Design review of a minibinder against THEM4

A lone histidine, flanked by isoleucines, sat on the exposed strands that formed the binding site on the acyl-coenzyme A thioesterase THEM4 from Eubacteriales. Charged side chains and loops surrounded it. The binder was a helical miniprotein of 85 residues.

Target sequence: MKTTNLDNCFGCGKDNPIGLHLKNSYIGEKSHIQFEVKTQYCGHPGLMHGGVTGILFDEVMFYAIARLGIETVTLTMNIEYISPALEGHILICEAEIENHDGRKIDVVAEINDAETGKLIGKAKGKFLEVDLDKVLKK

Starting binder sequence: DEFAEVLRTSKTPAEIRERLLALARANPVPEAAESLIAQLRDLERRRRASGGSDGAVLRQYLAVFIVMARLQEEGNEEYRARFQQ

Folding the sequences together gives this model.
Amino acid sequence: MKTTNLDNCFGCGKDNPIGLHLKNSYIGEKSHIQFEVKTQYCGHPGLMHGGVTGILFDEVMFYAIARLGIETVTLTMNIEYISPALEGHILICEAEIENHDGRKIDVVAEINDAETGKLIGKAKGKFLEVDLDKVLKK
Amino acid sequence: DEFAEVLRTSKTPAEIRERLLALARANPVPEAAESLIAQLRDLERRRRASGGSDGAVLRQYLAVFIVMARLQEEGNEEYRARFQQ
Repeated sequence: MKTTNLDNCFGCGKDNPIGLHLKNSYIGEKSHIQFEVKTQYCGHPGLMHGGVTGILFDEVMFYAIARLGIETVTLTMNIEYISPALEGHILICEAEIENHDGRKIDVVAEINDAETGKLIGKAKGKFLEVDLDKVLKK
Repeated sequence: DEFAEVLRTSKTPAEIRERLLALARANPVPEAAESLIAQLRDLERRRRASGGSDGAVLRQYLAVFIVMARLQEEGNEEYRARFQQ
């Protein structure tokens, strides 16, 4: 992957002791993350914190773009929260590139409850290809 | 055909996953992969047609998706190549 050292990433970093340790896979044009809602991810008892939903969307979209071998920054991310994510349930996060026009990439994503068949949320992200070395310079 | 019958006759997502995995492992990889891809495409089309409101279709779609991801993770390079087009 063009994206560099993510060992300490809160979403997927293997070296982050408080991270989610998310694992991505690909099927067709979609990136995919399977996630179990454990107690420590809940805000209200039995319900996953909405911030965790945001992290799941960010990670699955990141991996959808990562196949292109480019570096990007997020311009916008719009999240629609549809149904609560329930403790003990398996969530399926999936994302795919909707449009790639020059340096701009539009990505769509959904999170669904694999047990109930309910849509947990939808998101749309807009990203811009950048050279991270130039972004990090002063 | 047999893969479609599993979807029609199973009562729960867990049953779908168990039966599809068993069926895939009992068949040659090219045949099993083609069947799973066809089922996923059909379920995705039906899900889009319902605007995502058909929970039964969504549960079937997610179960097939999980089976396909599982087969890729089991290290069979041919599944990985066929599914990651």

All structures and binding outcomes here were predictions, and none was checked by experiment. In each round a script mutated the best design so far, called the template.

At the start, binder helix 4 lay across target Ile27, His32 and Ile92 and reached the target loop from Ala114 to Gly117. Helix 3 faced target Lys30, Glu94, Glu96 and Glu110, while helix 5 met target Tyr26, Gly28 and Arg67.

Round 1 tried Tyr61Asp in helix 4, where the tyrosine lay against target Glu94 and hydrogen bonded to it and to Lys30. The variant ranked worse and was dropped. The model could not place it reliably, so its contacts were unknown. Aspartate was probably too short to replace the tyrosine, and it would have brought a negative charge toward target Glu94.

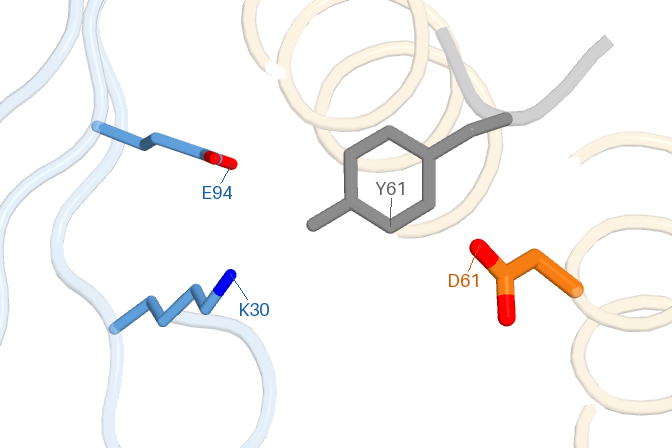
Tyr61Asp overlaid on the template's pose near target Lys30 and Glu94, with the old side chain gray, the new one orange and target residues blue. Only one of the repeated predictions is pictured each time, with dashes for its possible hydrogen bonds; only those that persist from model to model count as bonds in the text.

Round 2 combined Leu40Tyr+Gly55Glu. Leu40 in helix 3 only grazed target Ile27, as Gly55 in helix 4 did target Gly117. The pair was predicted to strengthen binding and became the template. Tyr40 now rested against target Ile27, while Glu55 met target Gly117 and formed a salt bridge with Lys118. Both larger side chains plausibly closed gaps, but neither was tested alone, so the credit could not be divided.

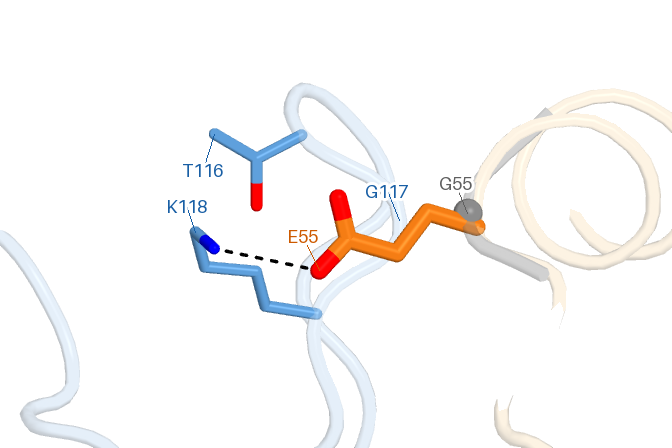
Gly55Glu beside target Thr116, Gly117 and Lys118.

Round 3 made Phe65Gln in the middle of helix 4, where the ring touched target Ile27, His32, Ile92 and Glu94. Predicted affinity was far higher, and the mutation was carried forward. Gln65 stayed against target Ile27 and His32 and hydrogen bonded to Glu94. Elsewhere, binder Arg59 reached target Glu115, and binder Arg48 lost both its salt bridge to target Glu96 and its closeness to the like-charged Lys30. The likely explanation was that an amide could satisfy a carboxylate that the phenyl ring had merely covered.

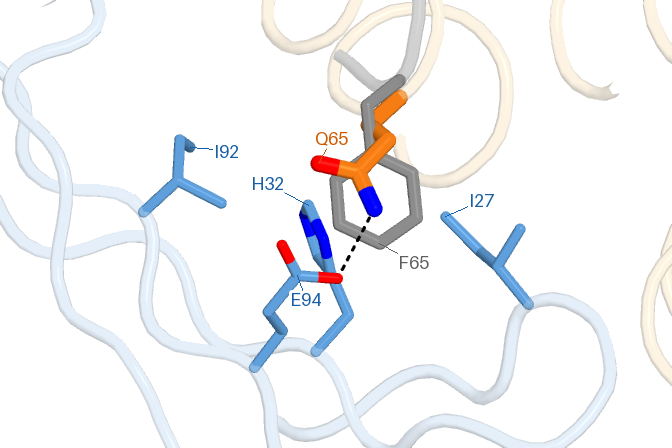
Phe65Gln among target Ile27, His32, Ile92 and Glu94.

Round 4 tested Arg80Lys in helix 5, at a position with no lasting contact with the target. The ranking hardly moved, and the template stayed. Lysine made no lasting contact either, as might be expected of a conservative swap away from the interface.

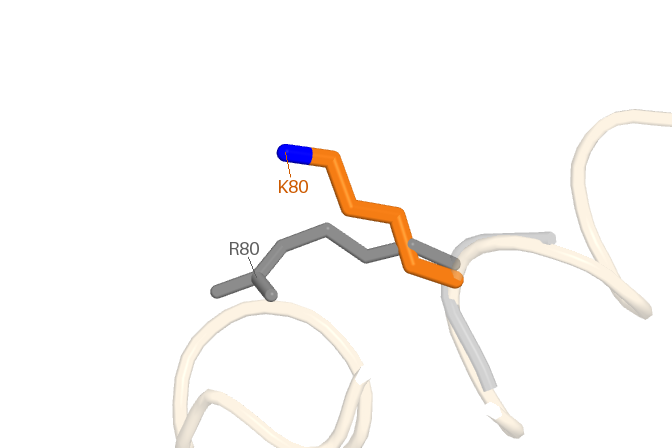
Arg80Lys, with no target residue near enough to draw.

Round 5 introduced Met68Trp in helix 4, where methionine leaned on target Ile27. By the model, this variant was far less likely to bind, and it was discarded. Tryptophan still touched Ile27, but binder Phe83 lost its backbone hydrogen bond with target Gly28, and binder Gln84 lost its hold on target Tyr26 and Arg67. The bulky indole seemed to have pushed the end of helix 5 off the target.

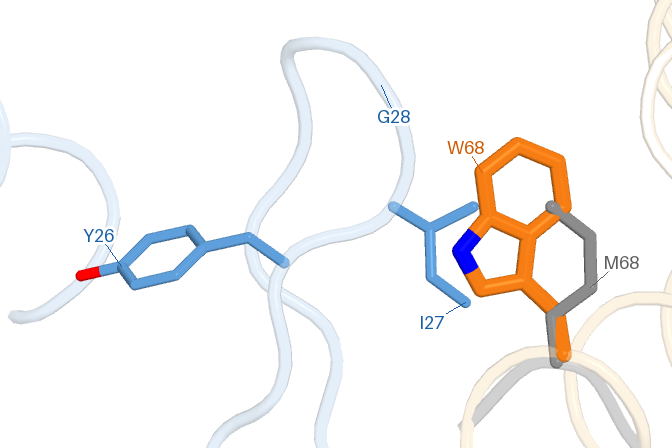
Met68Trp next to target Tyr26, Ile27 and Gly28.

Round 6 tried Leu62Val in helix 4, where leucine sat against target Ile92, Asn112 and Ala114. Predicted affinity was about the same, so leucine remained. Valine kept those neighbors, which suggested that a smaller hydrophobic group was enough. Binder Arg59 traded contact with target Glu115 for Gly117, and binder Gln65 came away from target His32.

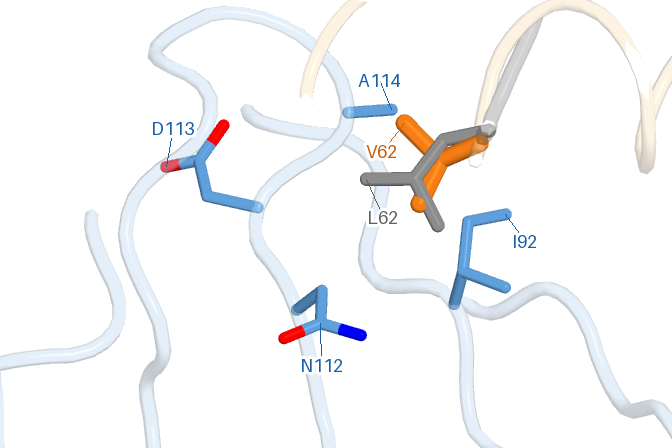
Leu62Val with target Ile92, Asn112, Asp113 and Ala114.

Round 7 made Arg47Gln in helix 3. The arginine formed salt bridges with target Glu94 and Glu110 but also lay near the positive Lys30. The variant ranked level with the template and was not kept. Gln47 had no stable partner, and binder Tyr61 lost its hydrogen bond to target Glu94. New contacts from binder Glu55 to target Lys118 and from binder Gln65 to target His32 may have compensated, although binder Arg48 now approached target Lys30.

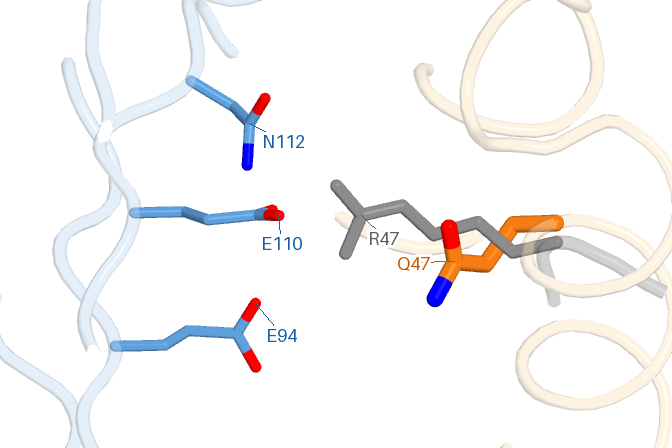
Arg47Gln near target Glu94, Glu110 and Asn112.

Round 8 paired Leu58Phe+Arg59Ala in helix 4. Leu58 touched target Asn112 and Gly117, while Arg59 lay along target Glu115 and Thr116 and hydrogen bonded to the Thr116 backbone. The pair was predicted to weaken binding greatly and was rejected. Phe58 kept the leucine's neighbors, but Ala59 no longer reached the target, and binder Glu55 lost target Gly117 and Lys118. The grip on this loop had apparently loosened, through the missing arginine, the added bulk or both.

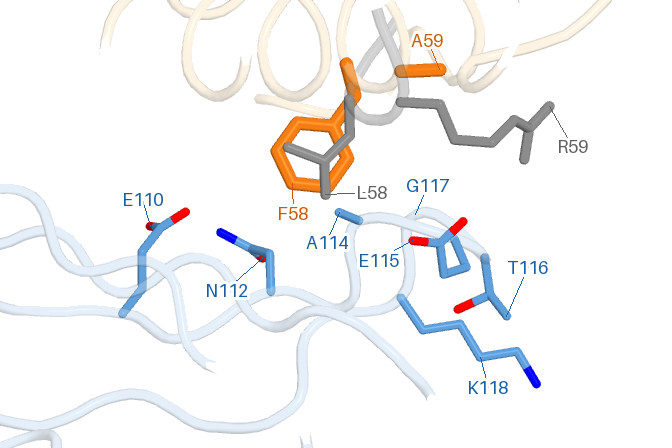
Leu58Phe+Arg59Ala with target Glu110, Asn112 and the loop from Ala114 to Lys118.

Round 9 tested Arg41Asn+Glu73Asp. Arg41 in helix 3 had no persistent target contact in this template, and Glu73 in helix 4 formed a salt bridge with target Lys23. Predicted binding was essentially unchanged, and neither mutation was adopted. Asn41 remained unengaged, while Asp73 touched target Lys23 and kept the salt bridge, so the shorter acid seemed an adequate substitute.

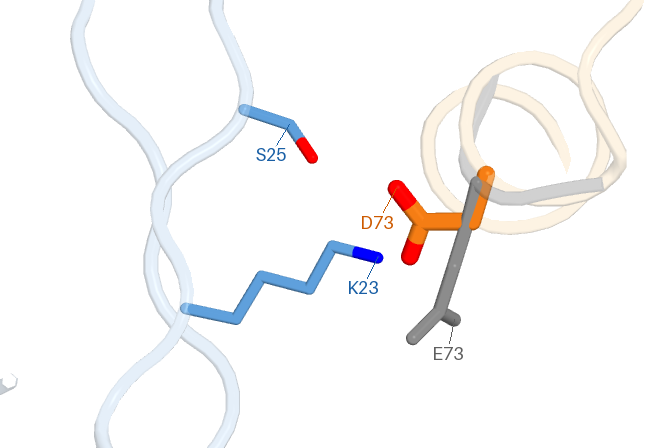
Glu73Asp near target Lys23 and Ser25.

Round 10 tried Leu58Ser, replacing the helix 4 leucine that lay against target Asn112 and Gly117. This design ranked better and became the template. Serine touched only Gly117, and binder Arg47 gained a hydrogen bond to target Asn112. Binder Arg48 also replaced Arg47 as the positive charge near target Lys30. A small polar residue probably suited this spot by leaving the asparagine free for a hydrogen bonding partner.

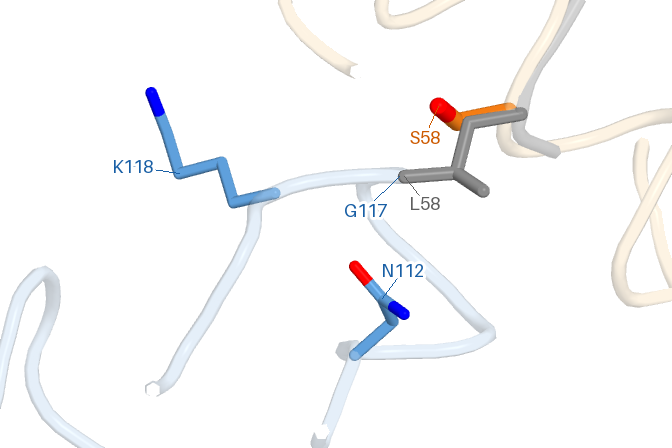
Leu58Ser beside target Asn112, Gly117 and Lys118.

Round 11 made Glu73Gln, neutralizing the helix 4 residue that touched and paired its charge with target Lys23. Predicted affinity held steady, and the template was retained. Glutamine stayed against Lys23 and hydrogen bonded to target Ser25. Either that bond replaced the salt bridge or the bridge had contributed little.

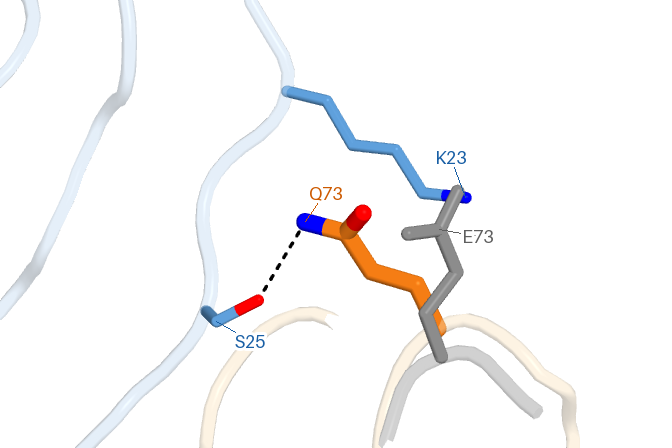
Glu73Gln with target Lys23 and Ser25.

Round 12 moved to helix 2 with Arg17Asn, where the arginine just brushed target Glu115. The variant ranked about the same and was set aside. Asn17 made no regular target contact, and binder Gln65 gained a hydrogen bond to target His32. The arginine's glancing contact was probably too slight to matter.

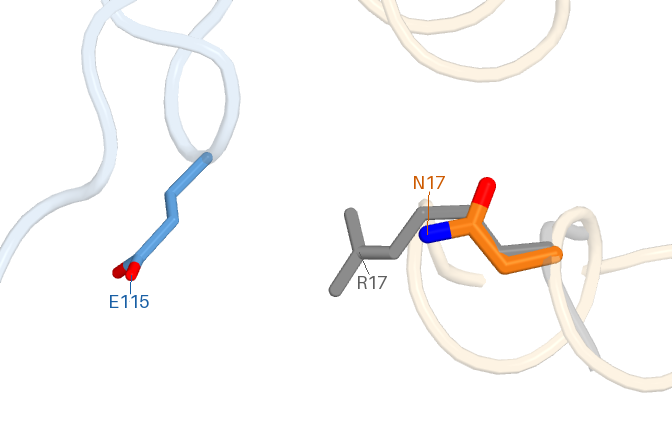
Arg17Asn and target Glu115.

Round 13 introduced Arg59Pro at the helix 4 arginine that lay along target Glu115 and Thr116 and bonded to the latter's backbone. Predicted affinity was far lower, so arginine stayed. Proline did not engage the target, binder Glu55 lost target Gly117 and Lys118, and binder Arg47 lost target Asn112. Instead, binder Asp54 met target Leu119 and Lys122, and binder Val57 met target Asn112. Proline could not donate the hydrogen bond and may also have distorted the helix, shifting it along the loop.

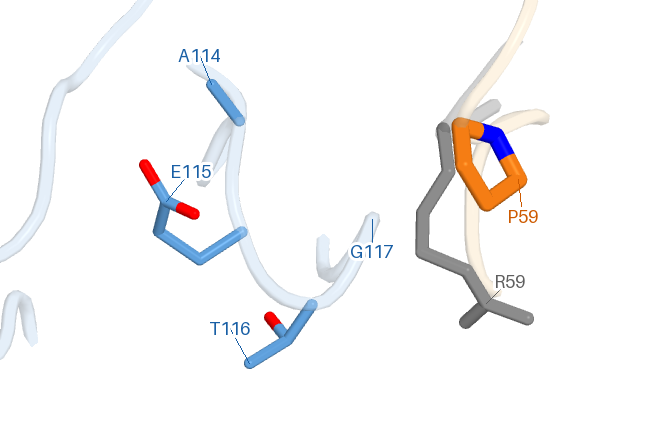
Arg59Pro beside target Ala114, Glu115, Thr116 and Gly117.

Round 14 tested Glu73Gly, removing the helix 4 side chain that bridged to target Lys23. By the model, binding was about as likely as before, and the template stood. Glycine had no lasting target contact. Together with the aspartate and glutamine variants, this suggested that the salt bridge at this edge of the site was dispensable.

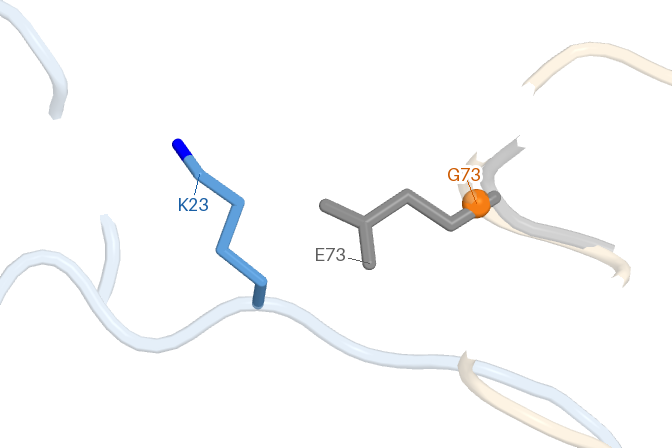
Glu73Gly near target Lys23.

Round 15 tried Ile66Phe in helix 4, where isoleucine touched target Gln34 and Ile92. The ranking was similar, and the mutation was not kept. Phe66 retained both neighbors, reached target Ile90 and made a backbone hydrogen bond to Gln34. Binder Ala69 met target His32 and binder Arg70 bonded to target Gln34, while binder Glu55 left target Gly117. The contacts did not explain why this broader interface brought no gain.

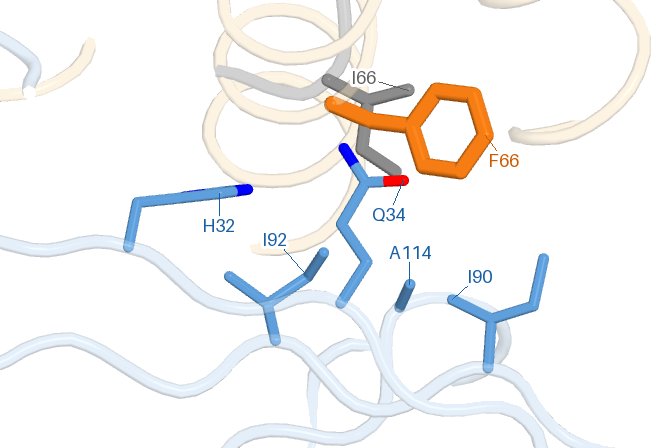
Ile66Phe among target His32, Gln34, Ile90, Ile92 and Ala114.

Round 16 made Leu62Phe at the helix 4 position over target Ile92, Asn112 and Ala114. Predicted affinity barely changed, and leucine was again retained. The ring added target Gly117 to those contacts, and binder Gln65 bonded to target His32. However, binder Tyr61 lost target Glu94 and binder Glu55 lost target Gly117. As with valine, the patch seemed to accept a different hydrophobic size without rewarding it.

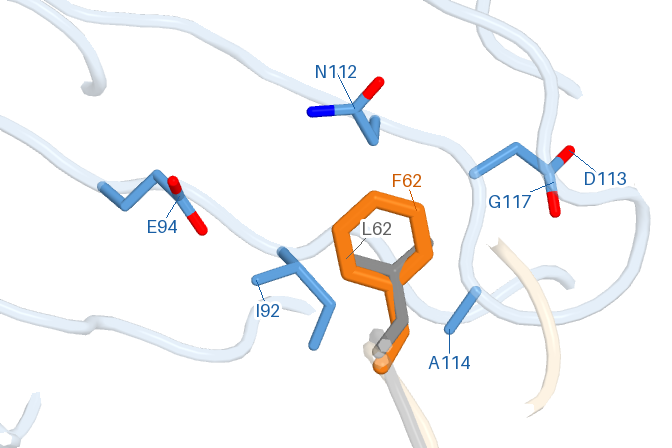
Leu62Phe with target Ile92, Glu94, Asn112, Asp113, Ala114 and Gly117.

Round 17 reversed a charge with Arg59Glu, where the arginine contacted target Glu115 and Thr116, including the Thr116 backbone. The mutation was predicted to weaken binding and was dropped. Glu59 still touched Thr116 but made no hydrogen bond, and binder Glu55 came away from target Gly117. Like alanine and proline, glutamate lacked a side chain donor for the loop backbone, a plausible common cause. Target Glu115 may also have repelled it.

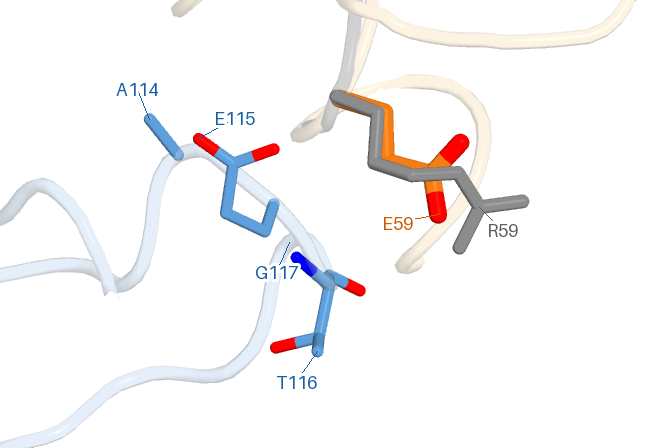
Arg59Glu beside target Ala114, Glu115, Thr116 and Gly117.

Round 18 tested Glu55Asp in helix 4, where glutamate lay against target Gly117 and Lys118 and formed a salt bridge with the lysine. The variant ranked on a par with the template and was not adopted. Aspartate lost Gly117 but kept the lysine contact and salt bridge, while binder Gln65 bonded to target His32. Charge appeared to matter more here than length.

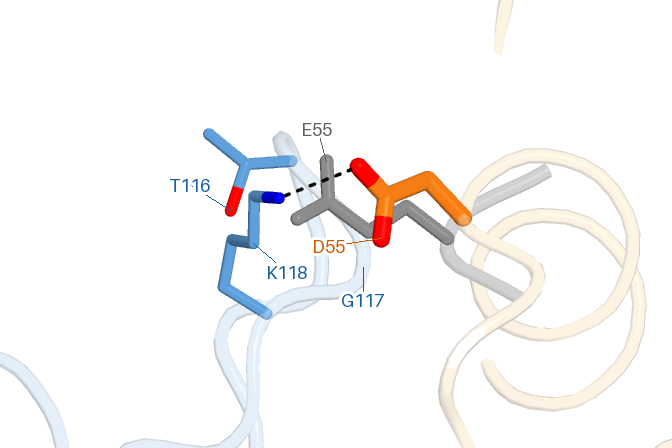
Glu55Asp near target Thr116, Gly117 and Lys118.

The best design overall was the template from round 10, carrying Leu40Tyr+Gly55Glu+Leu58Ser+Phe65Gln. It ranked far better than the starting design, and its interface was predicted with confidence.

Final binder sequence: DEFAEVLRTSKTPAEIRERLLALARANPVPEAAESLIAQYRDLERRRRASGGSDEAVSRQYLAVQIVMARLQEEGNEEYRARFQQ

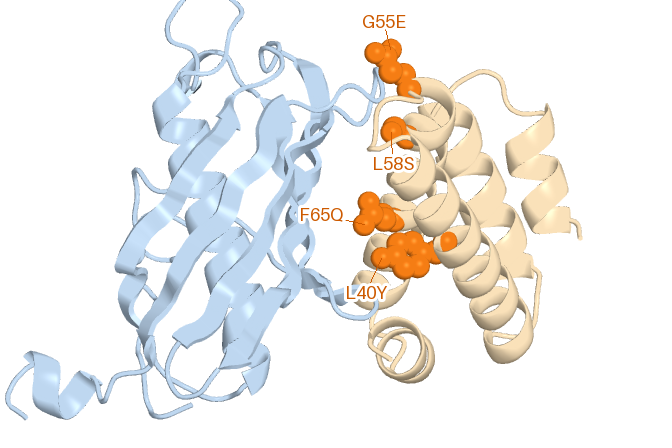
The whole final complex, with the target pale blue, the binder pale orange and the side chains that differ from the start as orange spheres.

The predictions favored a helix laid across the target's strands, with polar partners for the polar groups it covered. The clearest gain came from glutamine at binder position 65, hydrogen bonding to target Glu94, with binder Tyr61 alongside it reaching target Lys30 and Glu94. At the loop, they favored binder Arg59 on the backbone of target Thr116 and a small serine at binder position 58. An acid at binder position 55 facing target Lys118 and a tyrosine at binder position 40 against target Ile27 were favored as a pair, with either acid serving.

Over target Ile92, the model accepted hydrophobic side chains of several sizes at binder positions 62 and 66. At binder position 68 it preferred the slender methionine, which left helix 5 in contact with target Tyr26, Gly28 and Arg67. The substitutions tried at binder positions 17, 41, 47, 73 and 80 made little difference. The predictions argued against aspartate at binder position 61, tryptophan at 68 and proline or glutamate at 59, as well as phenylalanine at 58 combined with alanine at 59.